The target was a DUF3783 domain-containing protein from Clostridium, and the sequence used may represent one domain of it. Its site consisted of a strand, the helices around it and their connecting loops, and was addressed with a 67-residue minibinder. Every structure and every effect on binding described here was computed rather than measured.

Target sequence: MLENSKCVLAYKLSDEELEKLKIANLKIVKLEPEMWDMKIKDIIDGFRFEKYKSDMPEEKFIIFNNCESQELHKIISLVRSEIKGGILATVTPTTREWTLEFLLKHLIRERDFMSRN

Starting binder sequence: GEIELNVTEKERQEFKEYVKSQPDRMLIEFFGSKDELIEVYEKKVIVDGKDYLLSVNKKSVRLIPLN

Folding the sequences together gives this model.
């Protein structure tokens, strides 16, 4: 089993936005359509598969794995001031086992639930 | 679908403490809304032989199917 590395998983951020994330000095993993059916833990460990086609969300996602509180809050402050639209979340022991598809759809459902009140 | 449980605030805290005994806390923020970091406590549970995600946030307790 590979080490549970600190990283930020970034989905649909522009190159400029990705550059801004570097302020936290964390490894940035760019999420790609080929990863849609991969489990979060396998993406973090650096495995890659052949191209896989799927319907992909249009939202931006910034997902933290095993990051320190200080690192998380640096990115949160940046997001609040610099990045428009999307969802920020942390990886948990539960979500680490999910596919990228399942996680992102879950986070969208959470947003929709919270907006309903 | 998703099932939202009708609970009192006391009951919601009891569910939150149950989930925290196996800590699986997710932090979430939705960009462009309020500047608010949201805590969600999520734990897989089995109800009548089916897998659900027991999800507790500051407003609700929900069972979300995992099938």
């Amino acid at each position: 089993m590979l080490e549970n590395s600190k990283c930020v998983l970034a989905y649909k951020l522009s190159d400029e936005e990705l550059e801004k994330l570097k302020i936290a000095n964390l490894k940035i993993v760019k999420l790609e359509p080929e990863m849609w059916d991969m489990k979060i833990k396998d993406i973090i460990d650096g495995f890659r598969f052949e191209k896989y086609k799927s319907d992909m969300p249009e939202e931006k996602f910034i997902i933290f794995n095993n990051c320190e509180s200080q690192e998380l809050h640096k990115i949160i402050s940046l997001v609040r001031s610099e990045i428009k639209g999307g969802i920020l979340a942390t990886v948990t022991p539960t979500t680490r086992e999910w596919t990228l598809e399942f996680l992102l759809k879950h986070l969208i459902r959470e947003r929709d639930f919270m907006s309903r009140n | 679908g998703e099932i939202e449980l009708n609970v009192t605030e006391k009951e919601r805290q009891e569910f939150k403490e149950y989930v925290k005994s196996q800590p699986d806390r997710m932090l979430i923020e939705f960009f462009g809304s309020k500047d608010e970091l949201i805590e969600v406590y999520e734990k897989k549970v089995i109800v009548d032989g089916k897998d659900y995600l027991l999800s507790v946030n500051k407003k609700s307790v929900r069972l979300i199917p995992l099938n």

In the starting model, the binder's first strand paired with the target's strand, forming backbone hydrogen bonds to target residues Gly86, Leu88 and Thr90. To one side lay a target helix bearing Ile76, Val79 and Arg80, and to the other a helix running from Phe102 to Met114. Each step edited the best design so far, called the reference, and was judged against it. The starting binder was the first reference.

The first step changed binder Arg62 to Leu. The arginine, on the fourth strand, formed a salt bridge with the target's Glu110 and lay against its Phe113. The predicted consequence was weaker binding, and the edit was dropped. Leucine still touched Phe113 but could not pair with Glu110, which suggested that hydrophobic contact alone was not enough here.

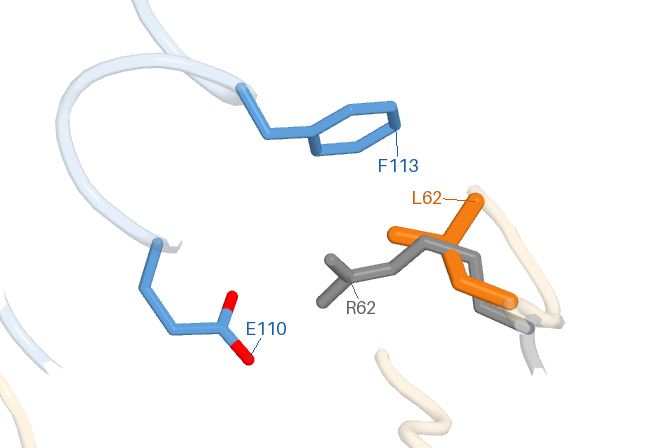
Arg62 to Leu near target Glu110 and Phe113, with the old side chain in gray, the new one in orange and target residues in blue. Here and below, any dashes link polar atoms that lie close in one sampled model; the discussion ignores those that don't recur across predictions.

Step 2 changed binder Phe31 to Met. This first-strand ring nestled among target residues Ile62, Val79, Ile83, Gly85, Ile87 and Leu88, while its backbone bonded to Gly86. The computed effect on binding was neutral, and the reference stood. Methionine kept the backbone bond and the contacts with Val79, Gly85 and Leu88, but lost the isoleucines. A flexible hydrophobic chain apparently served adequately, although new contacts elsewhere, including a salt bridge from binder Glu2 to target Arg109, may have compensated.

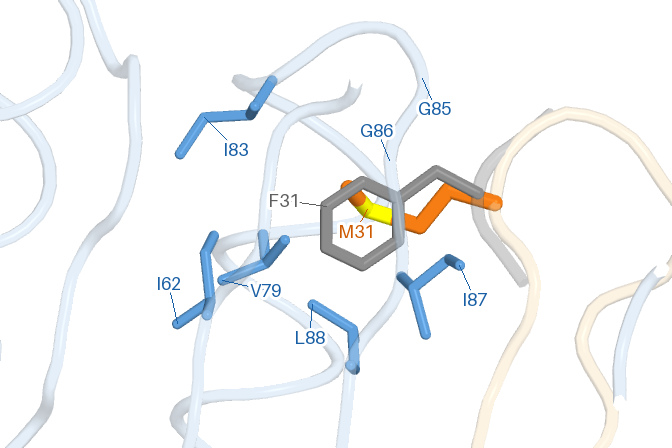
Phe31 to Met among target Ile62, Val79, Ile83, Ile87 and Leu88.

Step 3 combined three first-strand edits: Leu27 to Asn, Phe30 to Tyr and Phe31 to Trp. Leu27 lay against and hydrogen-bonded to the target's Thr90, Phe30 touched its Ile87, Glu110, Arg111 and Met114, and Phe31 occupied the hollow by its Val79. For this binder, the combination was predicted to hinder binding and was discarded. The variant could not be placed reliably on the target. Added polarity or bulk may have disturbed the strand, but no single edit could be blamed.

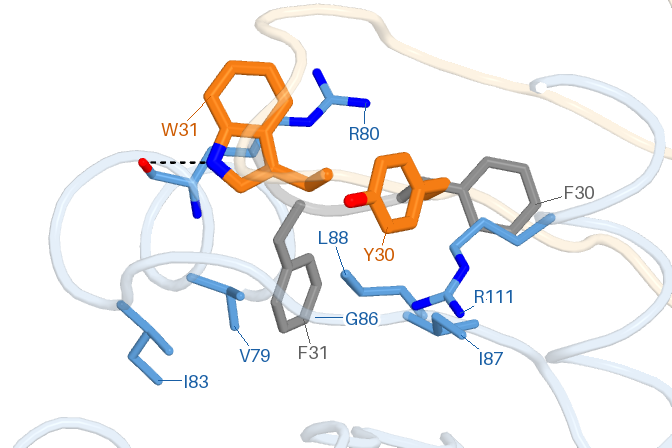
Phe31 to Trp and Phe30 to Tyr near target Val79, Ile87, Leu88 and Arg111.

Step 4 changed binder Phe30 to Val, Asp35 to Pro and Leu53 to Ile. Phe30 sat between the target's Ile87 and Met114, Asp35 on the second strand touched its Arg80, and Leu53 on the third touched its Trp98. The complex was predicted to be looser than with the reference, which was retained. Its arrangement was also uncertain. Valine covers less surface than phenylalanine, and proline lacks a backbone hydrogen-bond donor, so several explanations remained open.

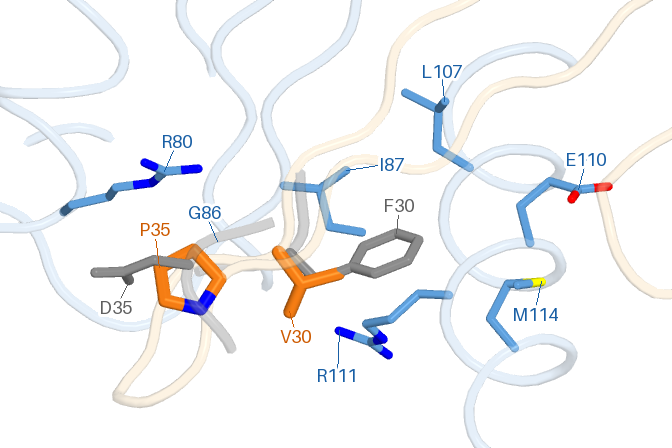
Phe30 to Val and Asp35 to Pro near target Arg80, Ile87, Arg111 and Met114.

Step 5 changed binder Asp24 to Thr, in the loop before the first strand. The aspartate touched the target's Pro93 and hydrogen-bonded to both the side chain and backbone of its Thr94. The modelled consequence was weaker binding, and aspartate stayed. No dependable model of the complex emerged. Threonine, uncharged and branched near the backbone, may have been unable to reproduce those bonds or the shape of the loop.

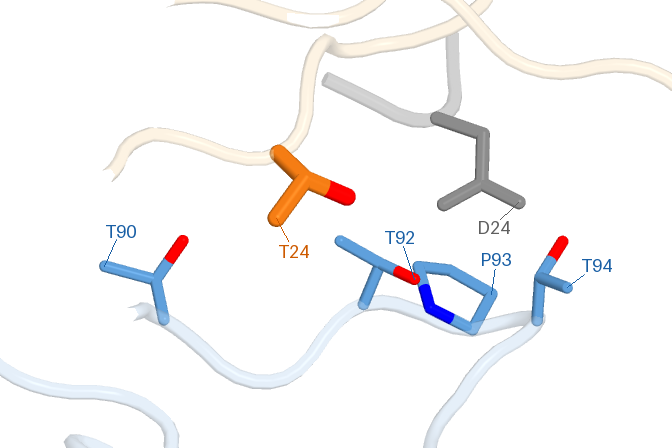
Asp24 to Thr, laid onto the earlier design's pose, near target Pro93 and Thr94.

Step 6 changed binder Leu37 to Tyr. The leucine projected from the second strand onto the target's Ile76. The predicted effect on binding was positive, and the variant became the reference. Tyrosine instead lay against the target's Arg80 and hydrogen-bonded to it, and binder Glu39 gained a salt bridge to the same arginine. These gains plausibly outweighed the loss of the bonds between binder Asp24 and target Thr94.

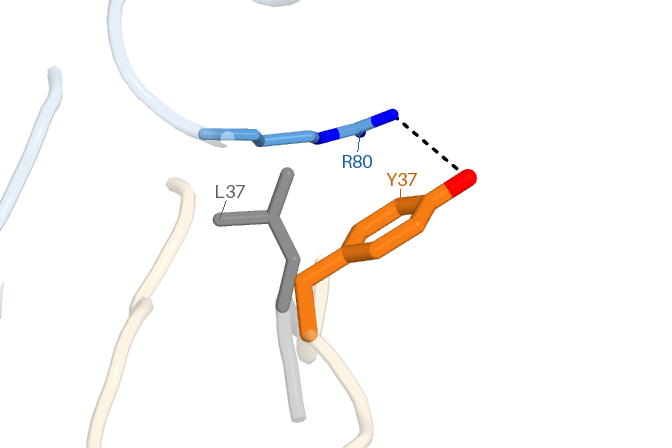
Leu37 to Tyr beside target Arg80, with the old binder laid onto the new pose.

Step 7 changed binder Leu66 to Met, near the end of the chain, where leucine now rested on the target's Trp98. For this binder, the edit was predicted to hinder binding severely and was rejected. Methionine kept the Trp98 contact and also reached target Thr94, while binder Lys59 lost touch with target Met114. These small shifts did not explain so large a decline.

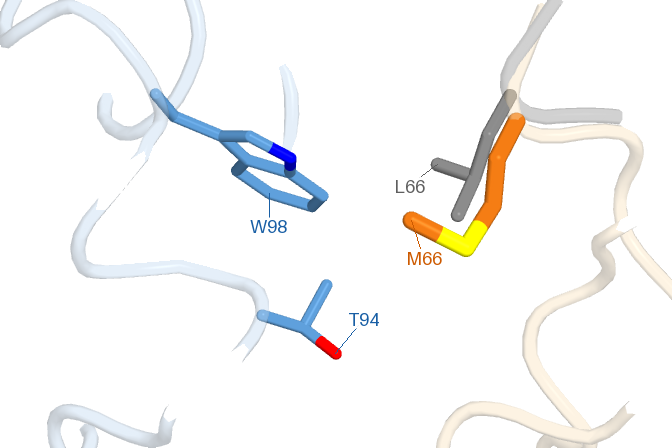
Leu66 to Met beside target Thr94 and Trp98.

Step 8 changed binder Phe30 to Tyr, Phe31 to Leu and Leu66 to Glu. Phe30 touched the target's Ile87, Glu110 and Arg111, Phe31 its Val79, Ile83 and strand, and Leu66 its Trp98. The complex was expected to be much looser than with the reference, and none of the edits was kept. The binder's position could not be established. The edits had altered several hydrophobic contacts at once, so their effects were inseparable.

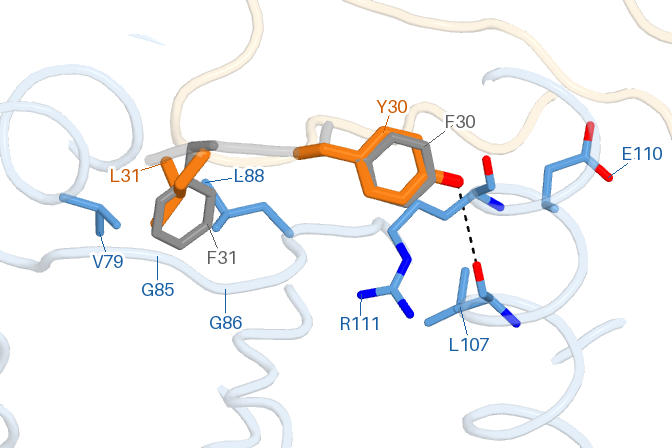
Phe31 to Leu and Phe30 to Tyr near target Val79, Leu88, Leu107 and Arg111.

Step 9 changed binder Arg25 to Val. This loop residue only grazed the target's Thr90 and Thr92. The predicted consequence was stronger binding, and the variant became the reference. Valine was just as peripheral, and binder Asp24 and Lys59 actually lost contacts, so the interface offered no explanation. Valine favors extended backbones and might have steadied the entry to the first strand.

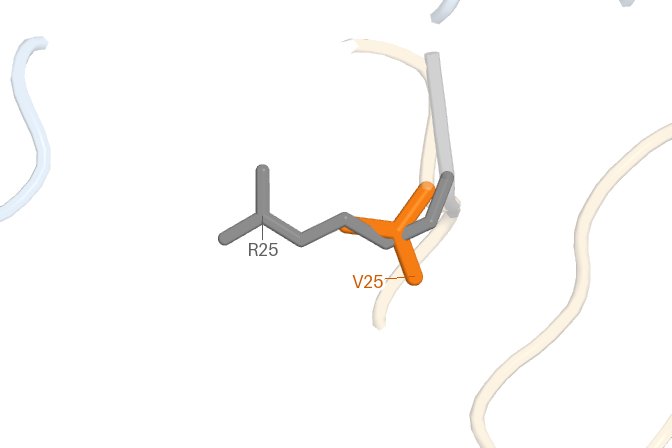
Arg25 to Val, with no target residue close enough to be drawn.

Step 10 changed binder Glu29 to Ile. The first-strand glutamate formed a salt bridge with the target's Arg80, and both touched its Leu88 and paired with that residue's backbone. The modelled effect on binding was neutral, so the reference stood. Isoleucine kept the backbone pairing and reached the target's Ile76, while Arg80 lost its salt bridges to binder positions 29 and 39. Hydrophobic packing seemed to have replaced charge pairing at about equal value.

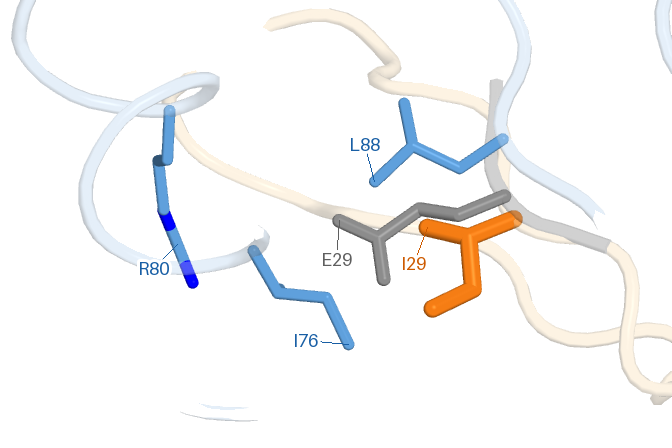
Glu29 to Ile among target Ile76, Arg80 and Leu88.

Step 11 combined binder Glu29 to Ile with Tyr37 to Leu and Ile38 to Asn. Glu29 and Tyr37 both engaged the target's Arg80, while Ile38, on the second strand, touched its Met114. For this binder, the combination was predicted to help binding, and it became the reference, with Val25 retained. Ile29 again met Ile76, whereas Leu37 and Asn38 made only glancing contact. Binder Met26 gained contact with target Trp98, and binder Phe31 with Arg80. Since Ile29 alone had been neutral, the gain presumably required one or both of the other edits. Tyr37's earlier advantage appeared to depend on its neighbors.

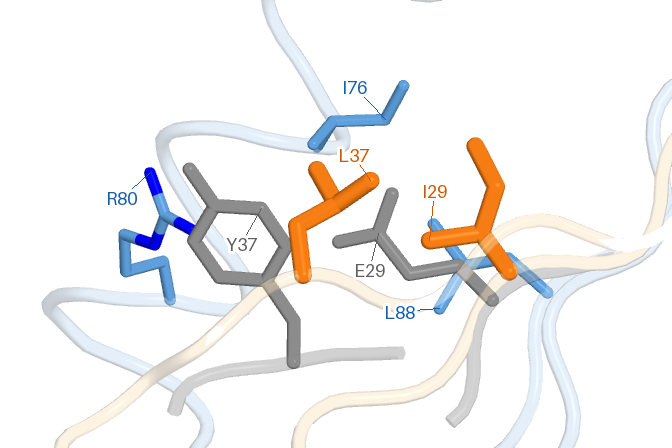
Glu29 to Ile and Tyr37 to Leu near target Ile76, Arg80 and Leu88.

Step 12 changed binder Ile28 to Phe, Glu36 to Leu and Ile64 to Glu. Ile28, on the first strand, pressed against the target's Leu107 and Glu110. Glu36 merely brushed the target's Arg80, and Ile64 its His106 and Glu110. The complex was predicted to be far looser than with the reference, which stayed in place. No trustworthy binding arrangement was found. Crowding at position 28 and a new negative charge near Glu110 were both possible causes.

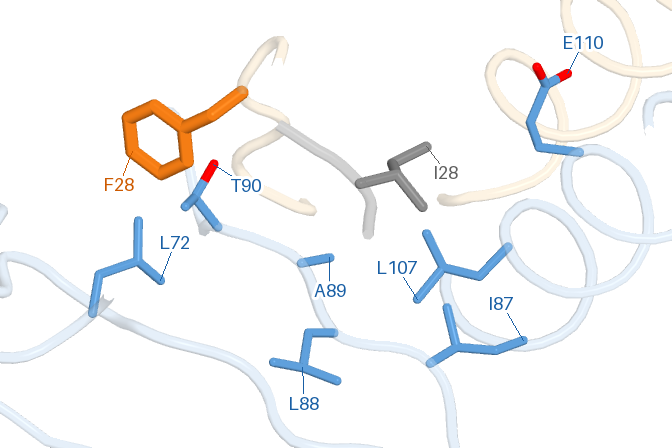
Ile28 to Phe, laid onto the earlier design's pose, near target Ala89, Leu107 and Glu110.

Step 13 changed binder Lys58 to Val, in a loop where the lysine lay against the target's Met114. The computed consequence was weaker binding, and lysine stayed. Valine still touched Met114, though binder Ile28 lost contact with target Glu110. The contacts gave no clear cause, but a residue branched near the backbone may have suited this turn poorly.

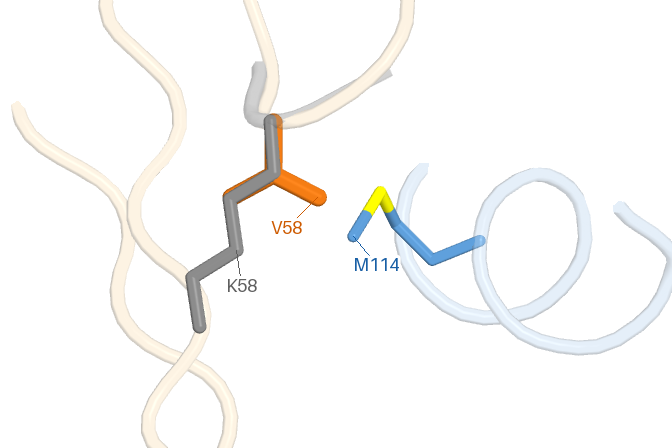
Lys58 to Val beside target Met114.

Step 14 changed the neighboring binder residue, Lys59 to Asn. The lysine touched the target's Met114 and Asn117 and hydrogen-bonded to their backbones. The predicted effect on binding was neutral, and the edit was not adopted. Asparagine lost those bonds and scarcely reached Asn117. Bonds to the target's exposed chain end probably contributed little, since water competes readily for them.

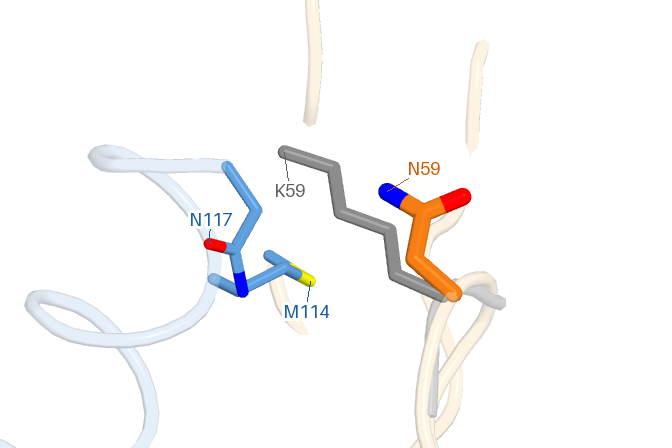
Lys59 to Asn near target Met114 and Asn117.

Step 15 changed binder Arg62 to Met. The arginine still paired with the target's Glu110 and rested on its Phe113. For this binder, the edit was expected to hinder binding and was dropped. Methionine, like leucine before it, kept Phe113 but lost the salt bridge. Similar results with a branched and an unbranched replacement pointed to the importance of the positive charge.

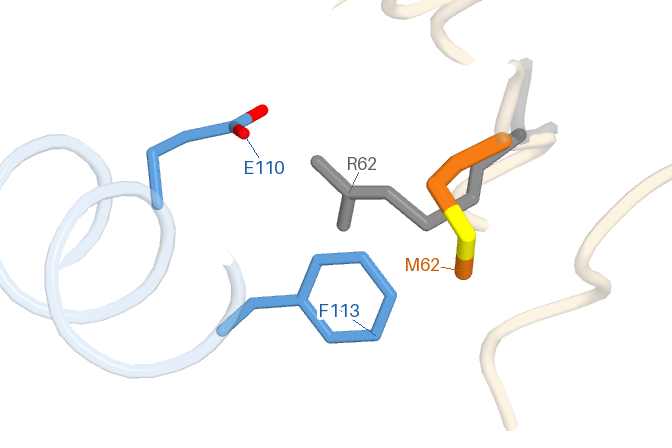
Arg62 to Met near target Glu110 and Phe113.

Step 16 changed binder Lys34 to Asn, at a loop position with no persistent contact with the target. The complex was predicted to be about as tight as with the reference, which was kept. Asparagine made no lasting contact either, consistent with a harmless exchange of polar residues outside the interface.

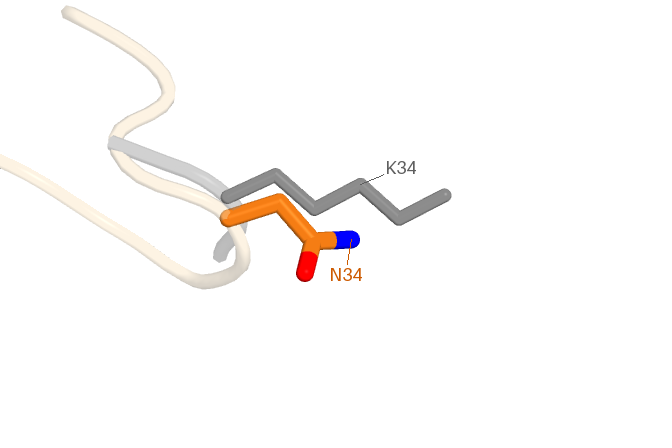
Lys34 to Asn, with no target residue close enough to be drawn.

Step 17 made the edit Ile28 to Phe on its own, at the binder position facing the target's Leu107 and Glu110. The predicted consequence was much weaker binding, and isoleucine stayed. The ring kept both contacts and added target Ala89, while the contacts of binder Glu42 and Lys59 shifted. It was probably too bulky for the space between the target's strand and helix. This edit alone could have accounted for the result of step 12.

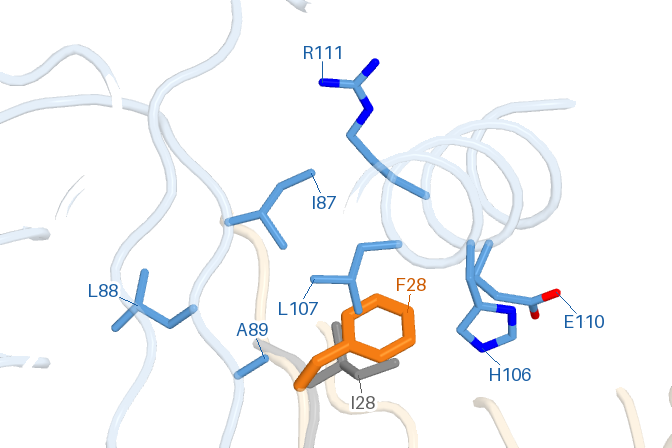
Ile28 to Phe among target Ala89, Leu107 and Glu110.

Step 18 changed binder Ile28 to Thr, again in place of the side chain resting on the target's Leu107 and Glu110. The modelled effect on binding was negative, and the reference stood. Threonine touched only Leu107, and binder Met26 lost contact with target Trp98. With a smaller, more polar residue also disfavored, the space seemed to call for a hydrophobic side chain of intermediate size.

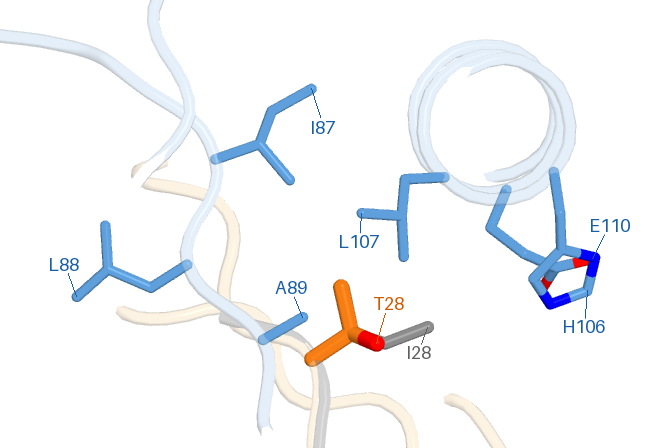
Ile28 to Thr among target Ala89, Leu107 and Glu110.

Step 19 changed binder Glu42 to Tyr, on the second strand. The glutamate hydrogen-bonded to the target's His106 but also lay against its like-charged Glu110. For this binder, the edit was predicted to hinder binding severely and was rejected. Tyrosine removed the charge conflict and hydrogen-bonded to Glu110, but lost His106, while binder Asp24 and Met26 lost contact with target Pro93 and Trp98, respectively. The histidine bond, or the fit of the smaller side chain, apparently mattered more than the repulsion.

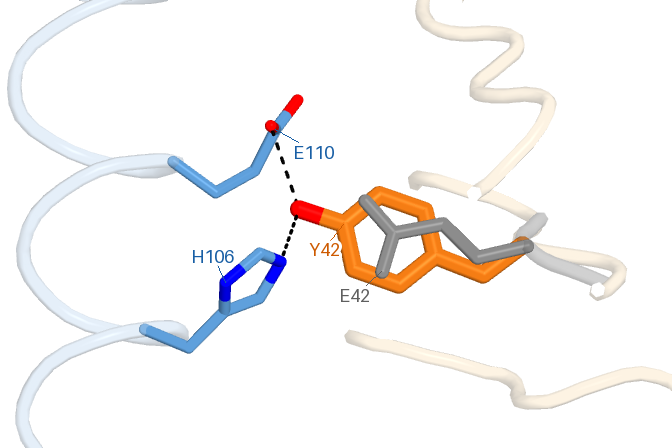
Glu42 to Tyr near target His106 and Glu110.

The best design overall was the reference established in step 11. It carried Arg25 to Val, Glu29 to Ile and Ile38 to Asn, with position 37 restored to leucine. Its interface was modelled with confidence, and it was predicted to bind far better than the starting design.

Final binder sequence: GEIELNVTEKERQEFKEYVKSQPDVMLIIFFGSKDELNEVYEKKVIVDGKDYLLSVNKKSVRLIPLN

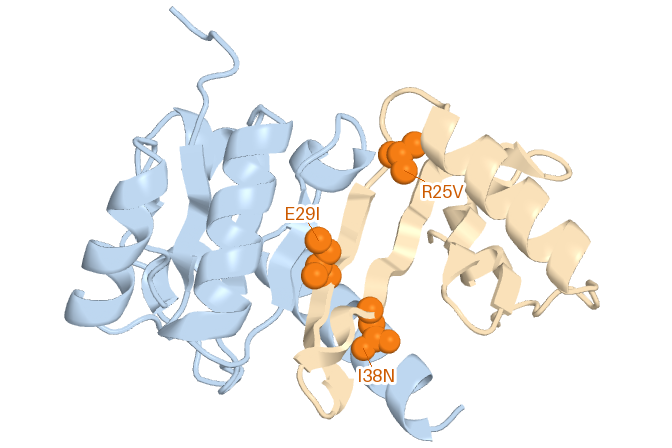
The whole final complex, with the target in pale blue, the binder in pale orange and the side chains that differ from the start as orange spheres.

Taken together, the predictions favored a binder strand paired with the target's Leu88 and Thr90, with hydrophobic side chains on both faces. Binder position 28 was best served by isoleucine against target Leu107, and both a larger ring and a smaller polar residue were to be avoided. Position 31 accepted phenylalanine or methionine by target Val79. Phe30, against the target's Arg111 and Met114, was changed only in combinations, all disfavored. Position 29 accepted glutamate toward target Arg80 or isoleucine toward Ile76, with isoleucine preferred in the company of binder Leu37 and Asn38.

Around this core, the predictions favored binder Arg62 against target Glu110 and Phe113, and binder Glu42 against target His106. Hydrophobic replacements for the former and tyrosine for the latter were disfavored. For less clear reasons, the models also preferred Asp24, Val25, Lys58 and Leu66 in the binder's loops, whereas positions 34 and 59 tolerated asparagine. Extra contacts alone did not signal better predicted binding, and the favored design combined well-fitted hydrophobic side chains with polar partners for the target's His106 and Glu110.